# Editing a nanobody against the RimM PRC barrel

The target is the PRC barrel domain of ribosome maturation factor RimM from Shewanella putrefaciens.

Target sequence: EDEFYWRDLIGCEVVNTTGYNMGIVDQIVETGSNDVLLVKANAKDSFGKVERMIPFVPEQFIKTVDVQGKQILVDWDPDF

Starting nanobody, numbered sequentially along the chain: EVQLVESGGGVVQPGGSLRLSCAASGFNFRYSFLYWYRQAAGIERELIASIGVSGSTKYVDSVKGRFTISRDNSENTMYLQMNSLRAEDTGLYYCASEELVFIGGPPRLEDYWGQGTLVTVSS

A model of the two together, with the target as the first chain:
Amino acid sequence: EDEFYWRDLIGCEVVNTTGYNMGIVDQIVETGSNDVLLVKANAKDSFGKVERMIPFVPEQFIKTVDVQGKQILVDWDPDF
Amino acid sequence: EVQLVESGGGVVQPGGSLRLSCAASGFNFRYSFLYWYRQAAGIERELIASIGVSGSTKYVDSVKGRFTISRDNSENTMYLQMNSLRAEDTGLYYCASEELVFIGGPPRLEDYWGQGTLVTVSS
Repeated sequence: EDEFYWRDLIGCEVVNTTGYNMGIVDQIVETGSNDVLLVKANAKDSFGKVERMIPFVPEQFIKTVDVQGKQILVDWDPDF
Repeated sequence: EVQLVESGGGVVQPGGSLRLSCAASGFNFRYSFLYWYRQAAGIERELIASIGVSGSTKYVDSVKGRFTISRDNSENTMYLQMNSLRAEDTGLYYCASEELVFIGGPPRLEDYWGQGTLVTVSS
């Protein structure tokens, strides 16, 4: 689980540390520094988001990546 | 230096069309959220259209079906196609962007604004 291809993250469910479903990874965006997850929010998102950008920074923002279970755990404010 | 420069405003009769452009520089345009706002005299600035990094769009009801937001990442330019214009569409139109910044501090959204381009719809 320490190694994966970026393409393996597409379609993963993104859940924050309080259990809120942030959406599904749509693509990985290269910014010249850290890569960023582009997450398409659920249609009835409680915070009105269409999409979220979550920096792929292990330990700080990305807590776990479970490619087999198609889930990424993040420390991220869903209203950000 | 960040710049957003609107163009394409002018005077048009009701039912007419205009295409606004917003030329951007000095920030990561391709990976920013982009917006059009408008402000009529004496009224607070209102958001009318948005376009995400993925190209997903959102419109307020008053312009839905008449206005189309788009972006050209190769030209760092956002557009607003305005059709079936009405007198109530008269106002100063601003482009705006939000850039995610997380190097050198806590994550934040930096807002950038243009100076506005005037659209006058008069019969």

All structures and effects on binding here are computational predictions, not measurements.

## CDR1, CDR2 and the target's strands

Step 1 is S54R in CDR2, and the variant is expected to bind more weakly than the starting design. Neither settles into a reliable modelled complex, so no contacts explain the difference. The starting design remains the parent, the best design so far, on which the next step is built.

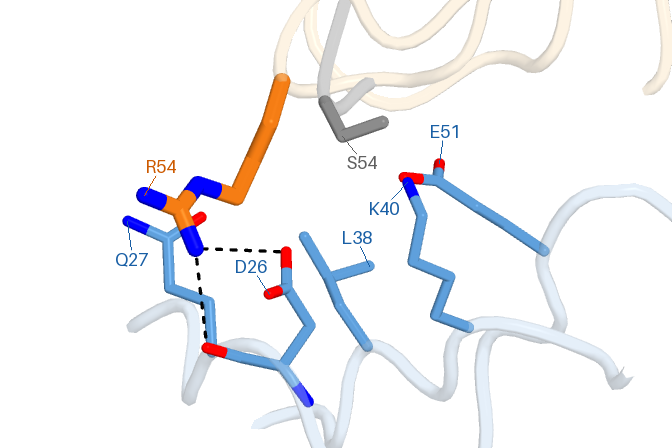
S54R near target Asp26, Lys40 and Glu51, with the old side chain gray, the new one orange and target residues blue. In every panel, a dashed line is a polar contact in that particular model; the text goes by what most predictions agree on, which may be fewer bonds.

Step 2 combines Y31L, F33I and R108V, which are predicted to stabilize the complex greatly. The nanobody now has a well-defined placement. In CDR1, Leu31 rests on target Val29 and Thr31, and Ile33 on target Glu51 and Met53, while Val108 in CDR3 only grazes target Phe80. Smaller aliphatic side chains may fit this surface better than the aromatics, though no single edit can be credited. All three carry forward.

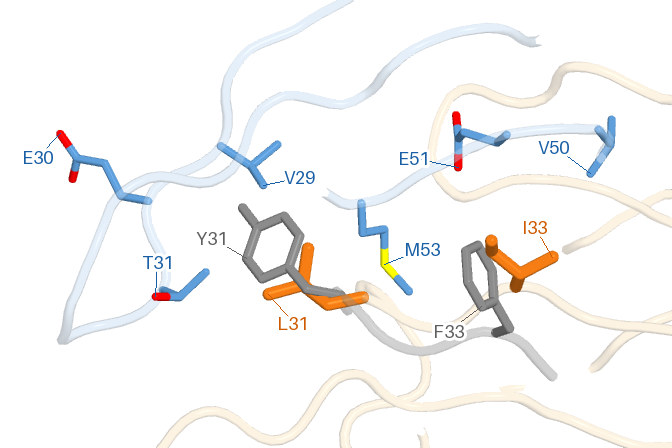
F33I and Y31L beside target Val29, Thr31, Glu51 and Met53.

Step 3, R30K with G52V, leaves predicted affinity about level with the parent. Where Arg30 brushed target Glu30, Lys30 hydrogen-bonds to its backbone and leans on target Val29. Val52 presses on target Glu51, which Gly52 hardly reached. Some hydrophobic contacts appear elsewhere, but binder Ile33 loses target Glu51 and binder Lys58 loses target Val50. The changes may cancel, and the parent stays.

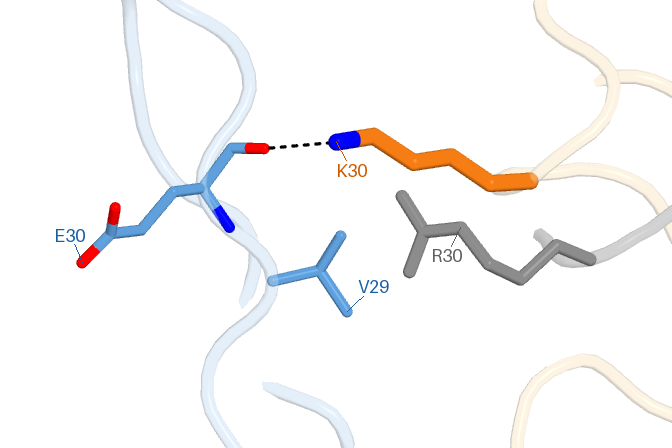
R30K next to target Val29 and Glu30.

Step 4 is G52N alone, and its computed consequence for complex formation is probably a loss. Unlike glycine, Asn52 packs against and hydrogen-bonds to target Glu51. Despite some gains nearby, binder Ile33 comes off target Glu51 and Met53, and binder Lys58 off target Val50. The new bond may not repay that disturbance, and Gly52 is kept.

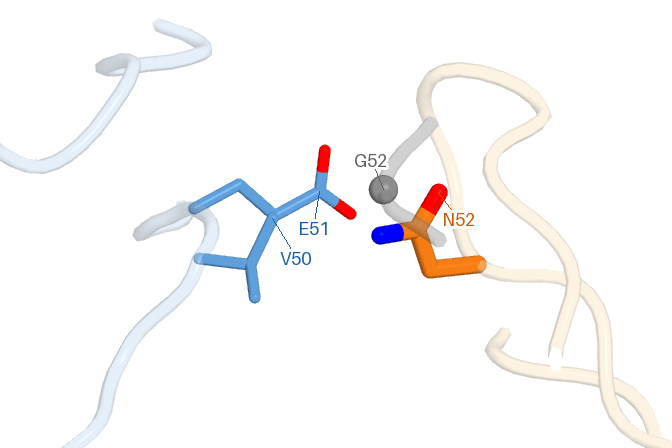
G52N beside target Val50 and Glu51.

Step 5 brings S56D and V108N, and the variant is expected to fall short of the parent in binding. Ser56 lay against target Lys40. Asp56 adds a salt bridge to it but also sits near target Asp26, where repulsion could offset the gain. Asn108 skims target Phe80 as valine did, while binder Phe102 loses target Asn34. Neither edit is kept.

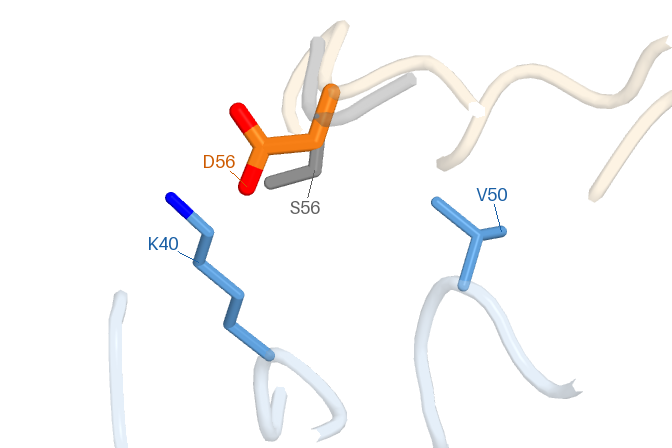
S56D with target Lys40 and Val50.

Step 6 pairs V53I with S56T, and the predicted result is a less stable complex. Ile53 keeps valine's contact with target Leu38 and its backbone hydrogen bond to target Glu51, adding target Met53. Thr56 reaches target Val50 as well as Lys40. The cost may lie elsewhere, since binder Leu31, Phe102 and Pro107 lose target Val29, Asn34 and Phe80, respectively. The parent is unchanged.

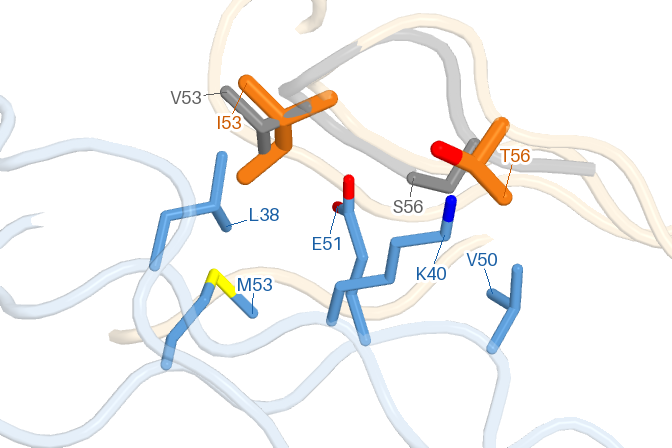
V53I and S56T among target Leu38, Lys40, Val50, Glu51 and Met53.

Step 7, S54T with D111H, improves predicted affinity over the parent. Ser54 hydrogen-bonded to target Asp26 and Glu51. Thr54 gives up the Asp26 bond, keeps the side-chain and backbone bonds to Glu51, and nestles against target Asp26, Gln27, Leu38 and Glu51. Binder position 111 has no lasting target contact before or after, so threonine's added methyl group is the likelier cause, although it is not tested alone. Both edits join the parent.

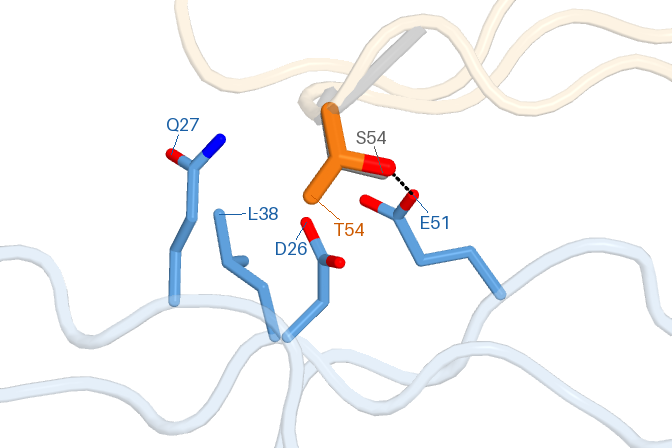
S54T with target Asp26, Gln27, Leu38 and Glu51.

## CDR2, CDR3 and the target's loops

Step 8 makes T54M, F102L and L109W, for a computed loss in complex formation. Met54 stretches to target Val39 and Lys40 but has no hydroxyl to bond with target Glu51. Leu102 keeps target Pro55 and Phe61 while losing phenylalanine's contacts with target Asn34 and Val57. Trp109 covers target Met53 in addition to Phe80, and binder Ile33 loses its packing. Any of these could contribute, and all three edits are dropped.

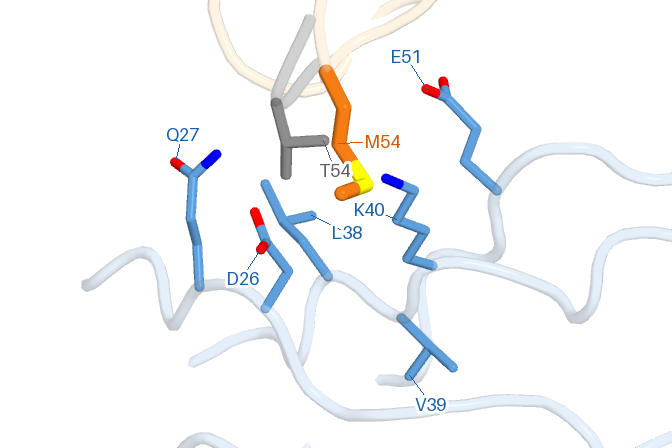
T54M among target Asp26, Leu38, Val39, Lys40 and Glu51.

Step 9 introduces L31F, S50L and V53H, and the variant is expected to bind less well than the parent. The nanobody docks differently, with Leu50 on target Phe61, Trp76 and Phe80, whereas Ser50 lightly touched target Val50. Phe31 and His53 find no stable partners, so the earlier packing on target Val29 and Leu38 goes, along with position 53's backbone bond. The larger rings may not fit the original arrangement. The parent stays.

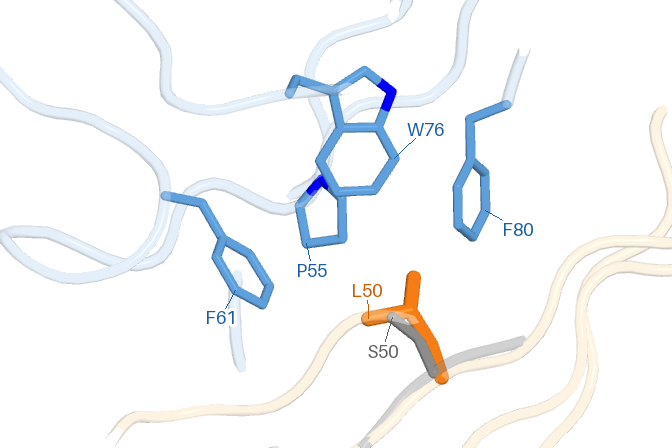
S50L near target Pro55, Phe61, Trp76 and Phe80, with the old binder laid onto the new pose.

Step 10 combines T54R, K58L and P107M, which are predicted to destabilize the complex severely. No dependable placement remains. In the parent, Thr54 sits against target Leu38 and Glu51, Lys58 hydrogen-bonds to the backbone of target Ala43, and Pro107 rests on target Phe61 and Trp76. With all these sites altered together, the damage cannot be apportioned, and none of the edits is kept.

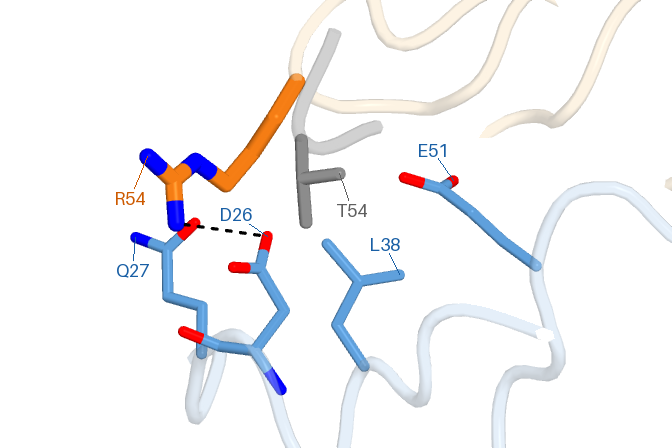
T54R with target Asp26, Gln27, Leu38 and Glu51.

Step 11 is K58Y alone, and predicted affinity declines steeply. Lys58 lay along target Gly48 and Val50 while bonding to the backbone of target Ala43, but Tyr58 merely brushes Val50. New contacts from binder Ser56, Leu100 and Pro107 do not compensate. Lysine's flexible chain and terminal amine apparently suit this loop in a way a rigid ring cannot, so Lys58 stays.

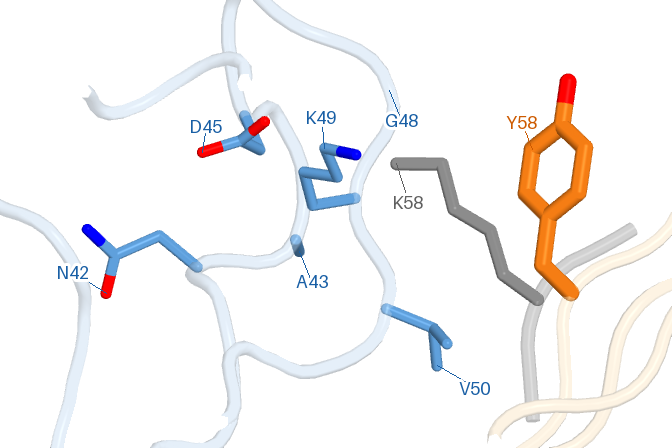
K58Y beside target Ala43, Gly48 and Val50.

Step 12 is P106I, and its computed consequence for complex formation is a gain. Neither proline nor isoleucine holds a steady contact with the target here. Nearby, however, binder Phe102 picks up target Ser33 and binder Pro107 picks up target Pro55. Removing proline's backbone constraint may let CDR3 settle more closely, an indirect effect. Ile106 carries forward.

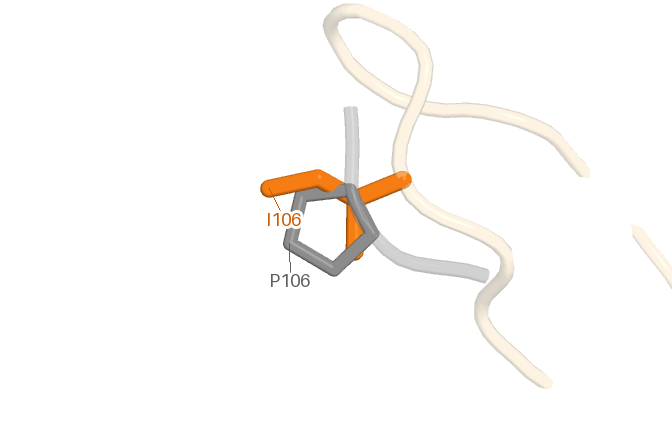
P106I, with no target residue close enough to be drawn.

## The loops across the Leu38, Glu51 and Met53 face

Step 13 brings L31Q and V53Y, and the variant is expected to fall far short of the parent in binding. It has no reliable docking arrangement. Leu31 had covered target Val29 and Thr31, while Val53 met target Leu38 and made a backbone bond to target Glu51. A polar amide at the first site or a bulky ring at the second could spoil that fit. Both edits are discarded.

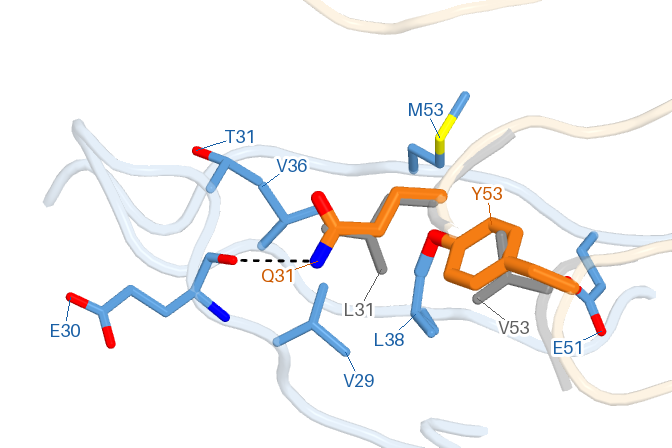
V53Y and L31Q near target Val29, Thr31, Leu38 and Glu51.

Step 14 repeats V53I and S56T on the current parent, and the predicted stability of the complex is about unchanged. Ile53 again adds target Met53, and Thr56 target Val50. Binder Lys58 leaves target Gly48 but gains bonds to the backbone of target Asn42 and Lys49. The losses of step 6 do not recur, suggesting that the pair's effect depends on the surrounding sequence. With no clear benefit, the parent stays.

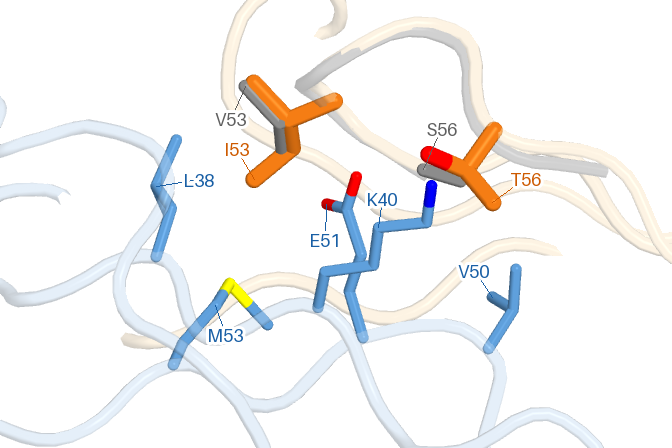
V53I and S56T beside target Leu38, Lys40, Val50 and Met53.

Step 15, with T54L, S56Y and P107A, sharply lowers predicted affinity. Leu54 touches the same residues as threonine but lacks its side-chain bond to target Glu51. Tyr56 keeps serine's contact with target Lys40, spreads onto target Asp26 and Glu51, and hydrogen-bonds to Asp26. Ala107 retains target Phe61 and Trp76 but loses target Pro55. The missing hydroxyl and proline ring may outweigh anything tyrosine adds. None is kept.

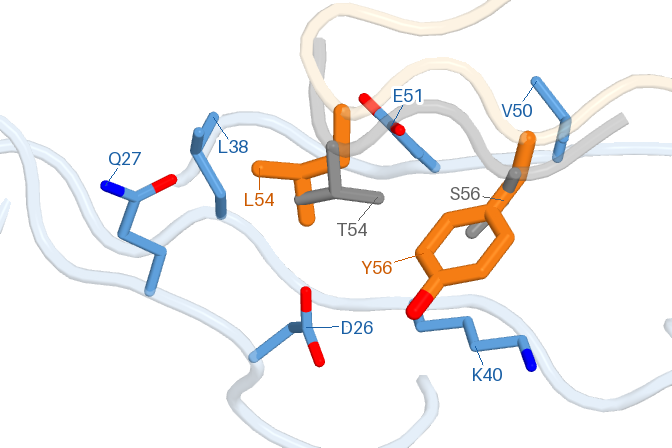
T54L and S56Y among target Asp26, Gln27, Leu38, Lys40 and Glu51.

Step 16 makes G52V, S56Q and F102N, for a large computed loss in complex formation. No trustworthy placement survives. Val52 was tolerated in step 3, which points more toward the other edits: Ser56 had rested on target Lys40, and Phe102 on target Ser33, Asn34 and Pro55. Replacing that broad ring with a small amide is a plausible but unproven cause. The parent is retained.

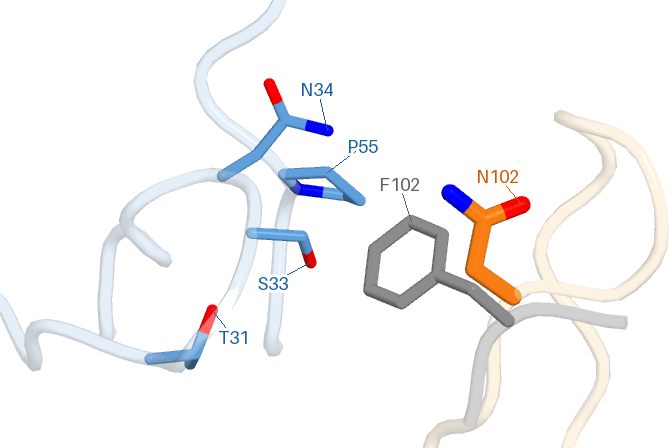
F102N near target Thr31, Ser33, Asn34 and Pro55.

Step 17 introduces F102D and L109Y, and the variant is expected to bind more weakly than the parent. Asp102 gives up phenylalanine's packing and only just reaches target Asn34. Tyr109 keeps leucine's contact with target Phe80, adds packing on target Met53 and hydrogen-bonds to its backbone. The loss at binder position 102 seems to dominate, and both edits are dropped.

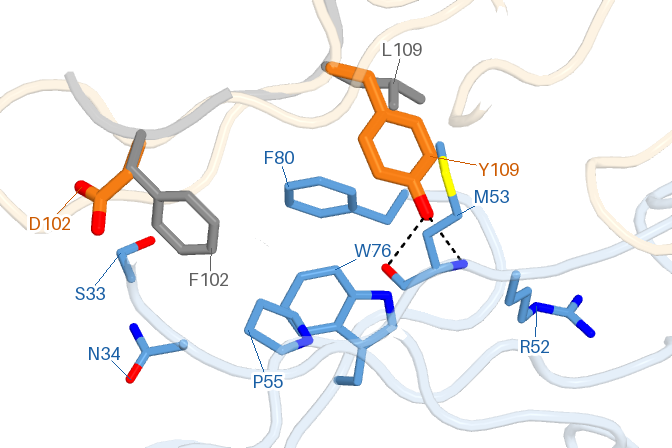
L109Y and F102D with target Asn34, Met53, Pro55 and Phe80.

Step 18 pairs G52S with V108I, and the predicted result is a much less stable complex. Ser52 presses on target Val50 and Glu51, which glycine scarcely met. Binder Thr54 gains a bond to target Asp26 but loses its backbone bond to target Glu51 and its contact with target Gln27. Ile108, like valine, only grazes target Phe80, so a disturbed CDR2 is the likelier explanation. Neither edit is kept.

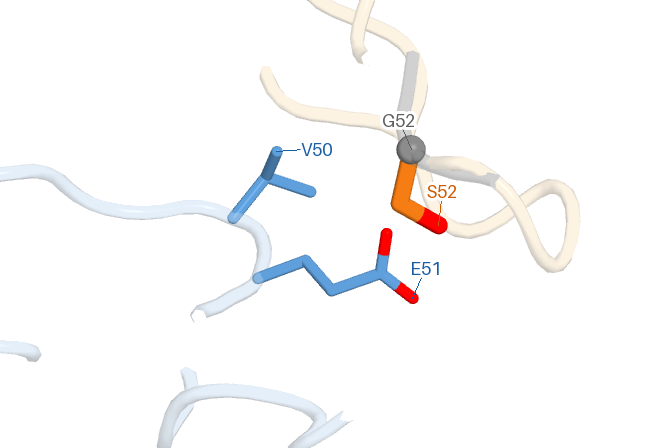
G52S beside target Val50 and Glu51.

Step 19 combines L31R with the reversions I33F and T54S, and predicted affinity falls far below the parent's. Arg31 still touches target Val29 and Thr31, and Phe33 adds target Arg52 to isoleucine's partners. Ser54 keeps its bonds to target Glu51 but loses threonine's packing, while binder Lys58 releases target Ala43 and Gly48. Those losses fit steps 7 and 11, though the edits are not separated here. The parent stays.

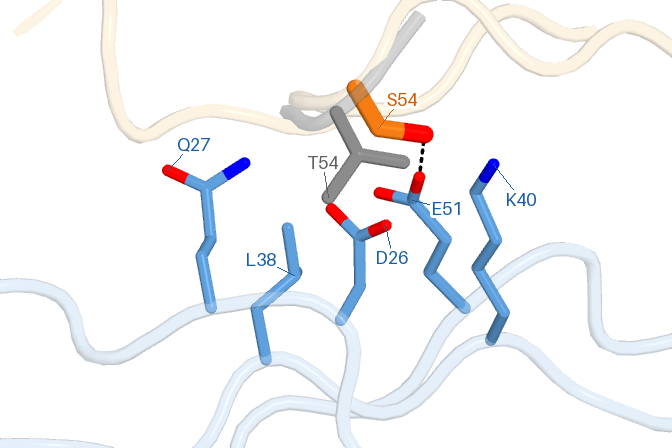
T54S with target Asp26, Gln27, Leu38 and Glu51.

## The whole interface

The best design comes from step 12. It carries Y31L, F33I, S54T, P106I, R108V and D111H, has a confidently modelled interface, and is predicted to bind far better than the starting nanobody.

Final sequence: EVQLVESGGGVVQPGGSLRLSCAASGFNFRLSILYWYRQAAGIERELIASIGVTGSTKYVDSVKGRFTISRDNSENTMYLQMNSLRAEDTGLYYCASEELVFIGGIPVLEHYWGQGTLVTVSS

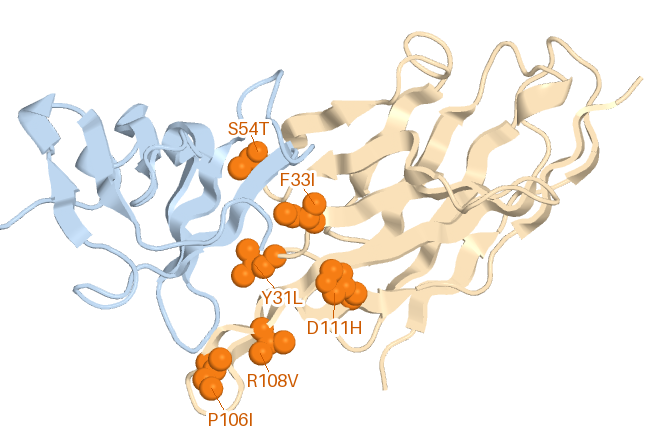
The whole final complex, with the target pale blue, the binder pale orange and side chains that differ from the start as orange spheres.

The predictions favor a CDR2 that lies closely along the target's strands, with binder Val53 and Thr54 making backbone hydrogen bonds to target Glu51 and packing on target Leu38. Threonine appears to suit position 54 because it offers both a hydroxyl and compact packing. Binder Lys58, which reaches the backbone of target Ala43, has direct support from a single-edit comparison. Glycine at binder position 52 and serine at 56 are the safest choices, with valine and threonine, respectively, tolerated in some combinations.

Around that core, the predictions favor hydrophobic side chains. In CDR1, Leu31 covers target Val29 and Thr31, and Ile33 covers target Glu51 and Met53. In CDR3, Leu100, Phe102 and Pro107 gather around target Pro55, with Pro107 also meeting target Phe61 and Trp76, and Leu109 meeting target Phe80. Binder Ile106 seems to help by positioning its neighbors.

The binder changes to avoid are tyrosine at 58 and, on evidence mostly from combined edits, polar side chains at 31, 52 or 102, rings at 31, 33 or 53, long side chains at 54, and acidic or bulky ones at 56. In these models, a new contact rarely pays when it comes at the expense of the existing CDR2 hydrogen bonds or the packing around them.